# A nanobody against a gamma-glutamylcyclotransferase family protein

The surface this nanobody covers on its target, a gamma-glutamylcyclotransferase family protein, is made largely of helices and loops. Acidic side chains dominate it, interspersed with aromatic and aliphatic patches. All structures and binding outcomes here come from computation, and none has been measured.

Target: MHHVFVYGTLRKEQTNAHYMQSAICIADKAWTYGKLFDTNEGYPAMTYSSEEKVYGEVYEVNDDILSKLDELEEYTGNAETDLYDRITQTVYVADREIEAYVYLAQDKNMLKKVIISGDWLKYQQGK

Starting nanobody: DVQLQASGGGSVQAGGSLRLSCVASQNISDFVSMGWYRQVPGSQRERVALIRGGFKAYAGSVEGRFTISRDNAKNSIYLQMNNLKPEDSAVYYCRALDFNTYWGQGTQVTVSS

Structure prediction before any mutation:
């Protein structure tokens, strides 16, 4: 079993939420250090930042779900062709910390517009 | 239920061009992404080109020579392959992703020196 932090289309009621249908949501209000961007293609991407926050959710997933998430994010472990990199990072949930996978932008050409709030859902509501 | 029909392979001399086509049985705007992969016998299948919304990405070995494109009205993606080299010889596969991964039948590309 793995923990995954999701901050974009995989979140509840978002376009790819069905990927998480059989996963267990263990935190519906979480954040991690990062900077969030709109790709202008209907989905976000984040980079690491020690000063900014990205908000999202944490799920517990099995190997089968993780494999489908890697396919969705075009992650293979080859930096030359991957869109996203999957790394382990501390995620903060109320009064605890969880080590979770996070998908970070690998291809920097995706990073079009900064989302200052760090929250894809709030950003979508303001559109 | 999704079917992908790849075509346009063939034999060309080095420096030549080919254009691959992949026709889907459904509206391709419903896919998260589509792409082209290639495989030589005894090797792993490798990603050559990717289209995801308006975003395009290429393997370094083909960048500047290959162009992926999409025509939603024809439910098709294409791979324009220019300045072909013998090392581009492979079976080329079309791929689509919506939650499931779908593969087309391969089309052989052979580049002779």

Numbering runs sequentially along each chain rather than following an antibody scheme. At the outset, binder S33, R47 and R95 converge on target E74. CDR2 lies across target E41, Y43 and L83, while CDR3 meets the helical residues H18, Y19, K68 and E71. Each mutant is made from, and compared with, the working design, meaning the best so far.

## 1. G54Y

G54Y, in CDR2, leaves the prediction about where it was. Glycine hydrogen-bonds to target E41 through its backbone, and tyrosine does the same without gaining anything from its ring. Glycine stays.

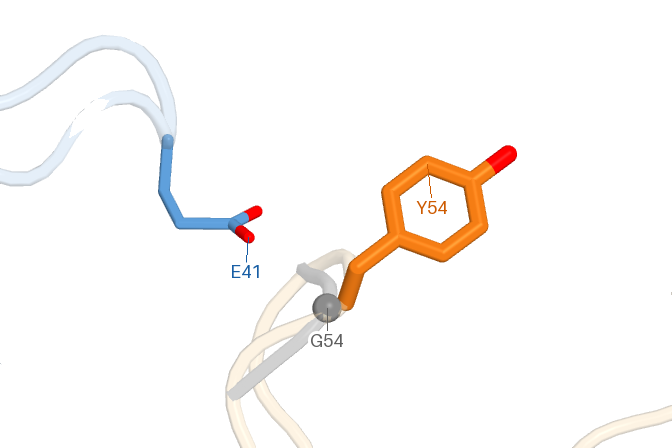
G54Y beside target E41, with the old side chain in gray, the new one in orange and target residues in blue. Throughout, dashed lines are the polar contacts of just the one model drawn; the text goes by what most predictions agree on, which may be fewer bonds.

## 2. D98Y

D98Y comes out far behind in the prediction. This CDR3 aspartate only grazes target H18 and Y19, yet with tyrosine the complex cannot be modelled reliably. The ring may disturb the loop, but such marginal contacts do not explain the result.

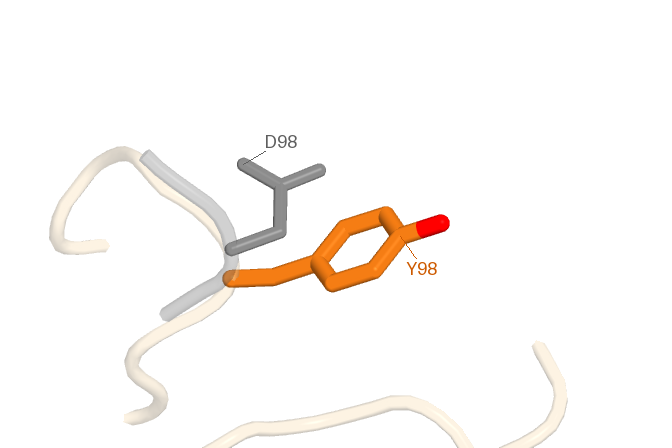
D98Y, with no target residue near enough to draw.

## 3. G54L

With G54L the ranking is essentially unchanged. Leucine keeps the backbone hydrogen bond to target E41 and also rests against that residue. Binder R47 and A57 gain contacts with target T81, and binder F55 trades target L83 for T39. These shifts bring no net benefit, so glycine remains.

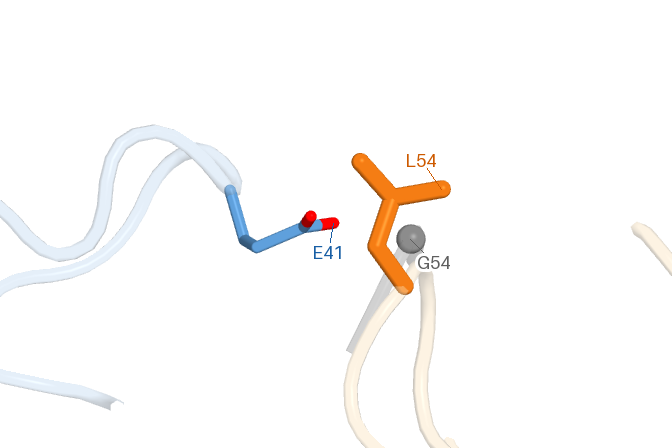
G54L next to target E41.

## 4. L97Y

The predicted effect of L97Y is strongly negative. Leucine in CDR3 lies against target E71, whereas the tyrosine mutant finds no dependable binding position. A long, rigid ring may simply not fit against this helix.

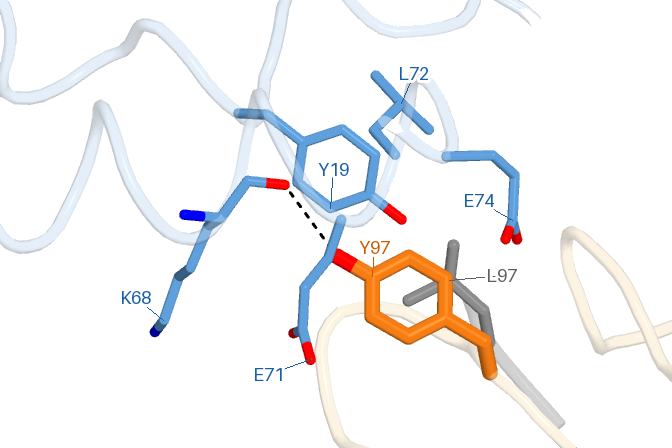
L97Y among target Y19, K68, E71, L72 and E74.

## 5. F55H

F55H comes out ahead in the prediction. The CDR2 phenylalanine touches target L83, D107, N109 and M110; histidine stays against N109 and hydrogen-bonds to D107. A ring that can donate a hydrogen bond plausibly suits this partly polar patch.

Elsewhere, binder R52 gains a salt bridge to target E74, binder R47 bonds to the E74 backbone, and the binder G60 backbone reaches target E80, so the benefit may be distributed. H55 enters the working design.

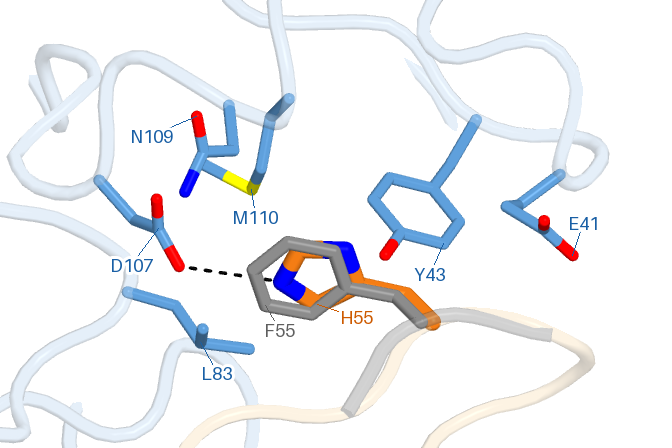
F55H with target E41, Y43, L83, D107, N109 and M110.

## 6. F99L

F99L ranks worse. The CDR3 phenylalanine spreads across target H18, Y19 and K68. Leucine preserves the backbone hydrogen bond to K68 but packs only against Y19, and the salt bridge from binder R52 to target E74 disappears. A broad aromatic face probably covers this patch better, and F99 is retained.

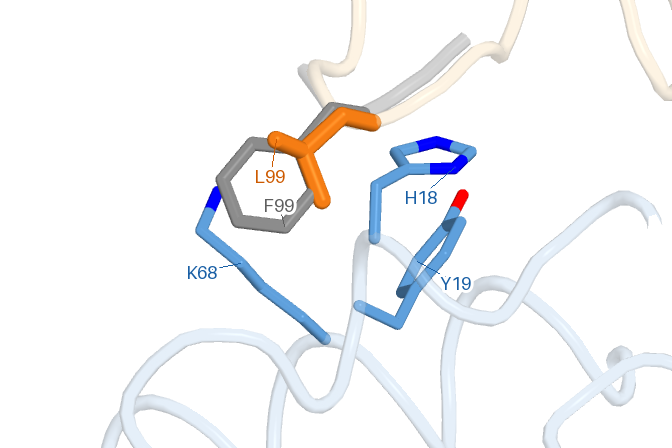
F99L against target H18, Y19 and K68.

## 7. L97M

L97M falls behind in the prediction. Methionine keeps leucine's contact with target E71 and extends to L72, but binder R52 loses its bridge to target E74 and binder N100 its hydrogen bond to target K68. Taken with the tyrosine mutant, this suggests that compact leucine seats CDR3 better than longer side chains do.

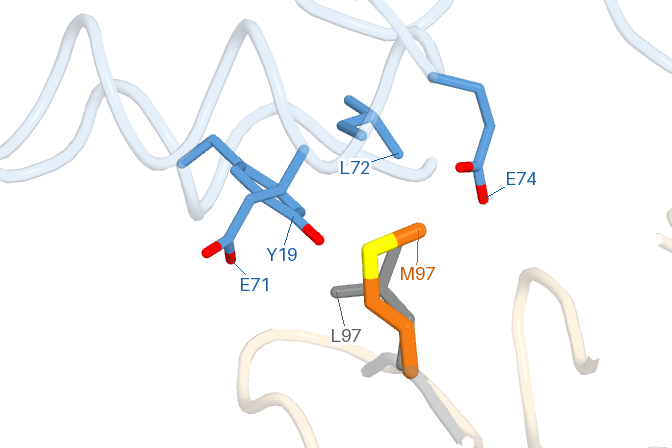
L97M near target Y19, E71, L72 and E74.

## 8. G53A

G53A makes no appreciable difference to the ranking. The added methyl group turns a glancing CDR2 contact with target E41 into packing, while a backbone hydrogen bond to target Y19 passes from binder D98 to F99. The position evidently accepts a side chain, but alanine is not kept.

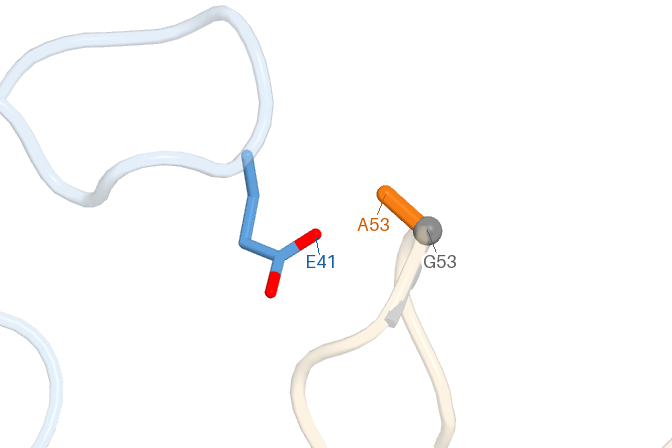
G53A beside target E41.

## 9. L50D

For L50D, the predicted effect is sharply negative. Leucine in CDR2 sits against target E74 and L83, and with aspartate no convincing complex emerges. The edit removes a nonpolar contact and places negative charge near E74, either of which could be costly.

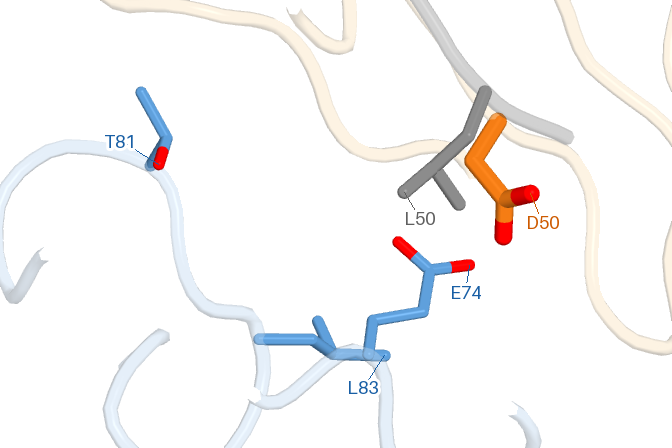
L50D with target E74, T81 and L83.

## 10. H55N

H55N ranks far worse. Histidine hydrogen-bonds to target D107 and leans on N109; asparagine yields no trustworthy docked structure, although it too can donate hydrogen bonds. Since phenylalanine also supports a modelled interface, the ring itself seems important.

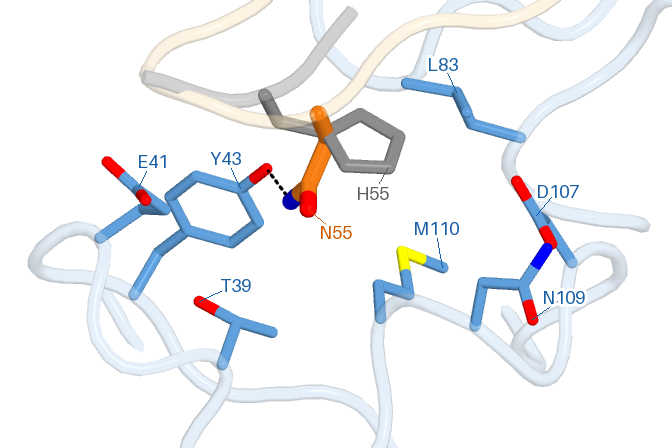
H55N amid target T39, E41, Y43, L83, D107, N109 and M110.

## 11. D98L

D98L comes out level with the working design. Both residues hydrogen-bond to target Y19 through the backbone. Binder A57 gains contact with target T81, while binder H55 loses its bond to target D107. The charge at position 98 appears dispensable, which points to tyrosine's size or shape as the earlier problem. Aspartate stays.

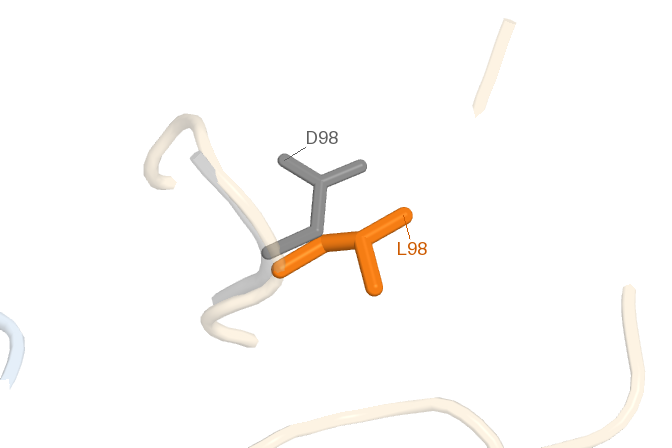
D98L, with no target residue within drawing range.

## 12. L50M

L50M ends up far behind in the prediction. Methionine touches target E74 and L83 just as leucine does, and the only contact lost is between binder N100 and target K68. That hardly accounts for so large a drop. Considering aspartate as well, leucine's branched shape may matter alongside its hydrophobicity.

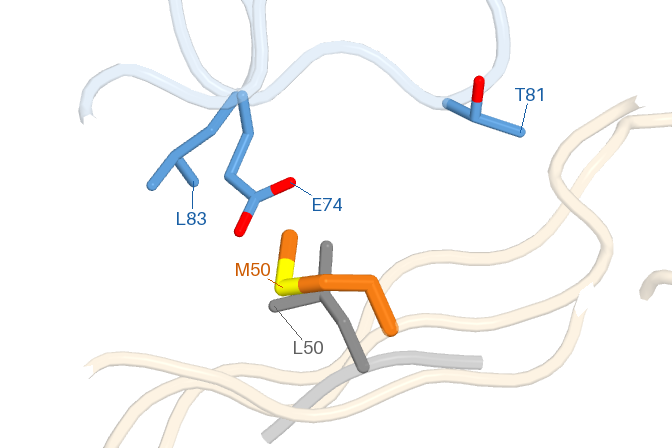
L50M near target E74, T81 and L83.

## 13. K56I

The predicted effect of K56I is neutral. Neither side chain at this CDR2 position engages the target consistently, and the loss of packing between binder R52 and target Y43 carries no evident cost. Lysine remains.

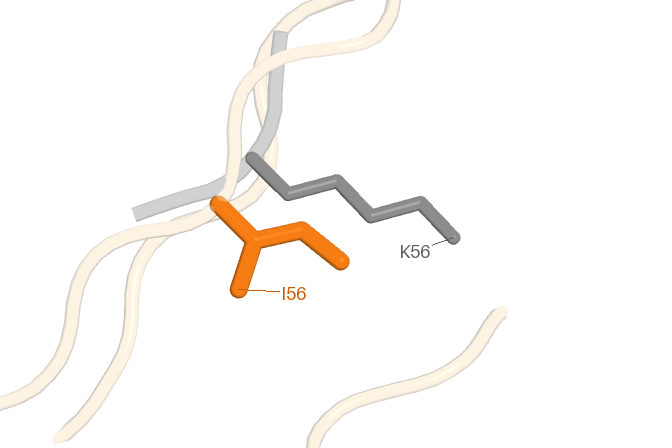
K56I, with no target residue close enough to show.

## 14. N100E

N100E ranks much the same. In CDR3, asparagine's hydrogen bond to target K68 becomes a salt bridge. The cost of stripping water from the charges may offset their attraction, and the edit is not carried forward.

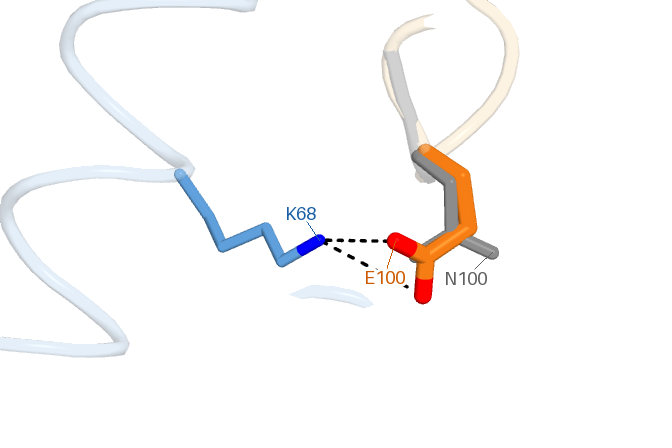
N100E facing target K68.

## 15. G53Y

G53Y moves ahead in the prediction. Where glycine only brushes target E41, tyrosine packs against target Y43 and hydrogen-bonds to target N16. Its length and polar tip probably supply what alanine could not.

The surrounding contacts adjust: binder R52 switches its salt bridge from target E74 to E73, binder R47 exchanges its bond to the E74 backbone for packing, and binder H55 meets target L83. Binder G60 lets go of target E80. Y53 joins H55 in the working design.

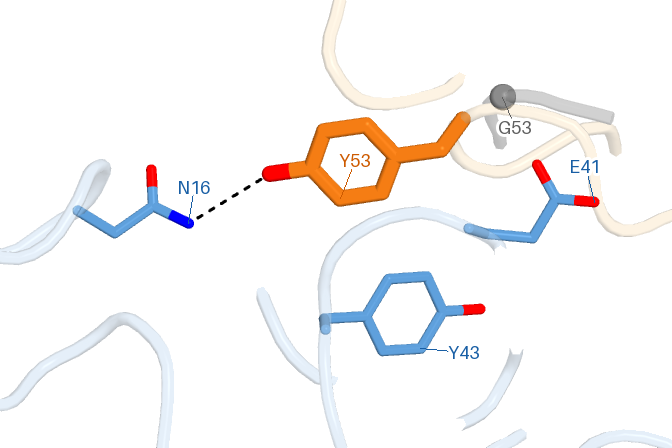
G53Y with target N16, E41 and Y43.

## 16. R52Y

The predicted effect of R52Y is positive. The CDR2 arginine bridges to target E73, touches L83 and hydrogen-bonds to the L72 backbone. Tyrosine gives up the salt bridge but keeps that hydrogen bond, and nestles among target Y43, L72, E74 and L83, while binder H55 loses contact with L83. Filling this partly nonpolar site appears to be worth more than pairing charges, and Y52 is kept.

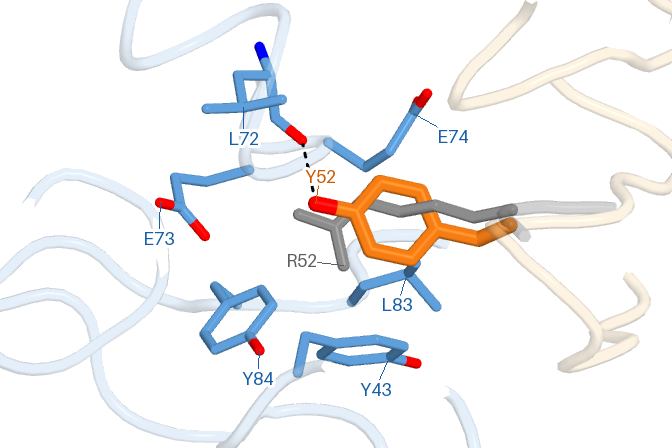
R52Y among target Y43, L72, E73, E74, L83 and Y84.

## The final design

The best design overall carries R52Y/G53Y/F55H, all in CDR2. It ranks far better than the starting nanobody in the prediction, and its interface is modelled with confidence.

Final nanobody: DVQLQASGGGSVQAGGSLRLSCVASQNISDFVSMGWYRQVPGSQRERVALIYYGHKAYAGSVEGRFTISRDNAKNSIYLQMNNLKPEDSAVYYCRALDFNTYWGQGTQVTVSS

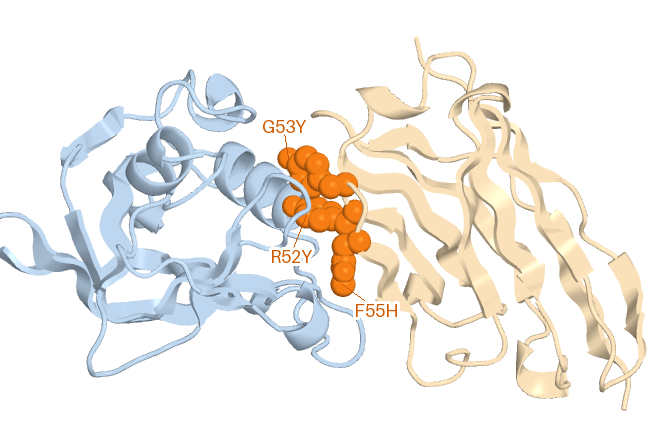
The final complex, with the target in pale blue, the binder in pale orange and side chains that differ from the start as orange spheres.

## What this target wants from a binder

The predictions favor CDR2 rings that combine packing with hydrogen bonding: binder Y52 between target Y43, L72 and L83, Y53 reaching target N16 and Y43, and H55 beside target D107, N109 and M110. They also favor leucine at binder positions 50 and 97, and phenylalanine at 99 over target H18, Y19 and K68.

Binder S33, R47 and R95 provide polar and positive partners for target E74, V32 covers target L72, and T101 hydrogen-bonds to target E71. These persist in the final model, but no mutant tests their importance.

Binder positions 54, 56 and 100 accept the edits tried without predicted gain, as does 98 with leucine. The predictions argue against aspartate or methionine at 50, tyrosine or methionine at 97, tyrosine at 98, and giving up the ring at 55 or 99. Acidic as this surface is, the improvements appear to come from well-fitted rings with polar groups rather than from added charge.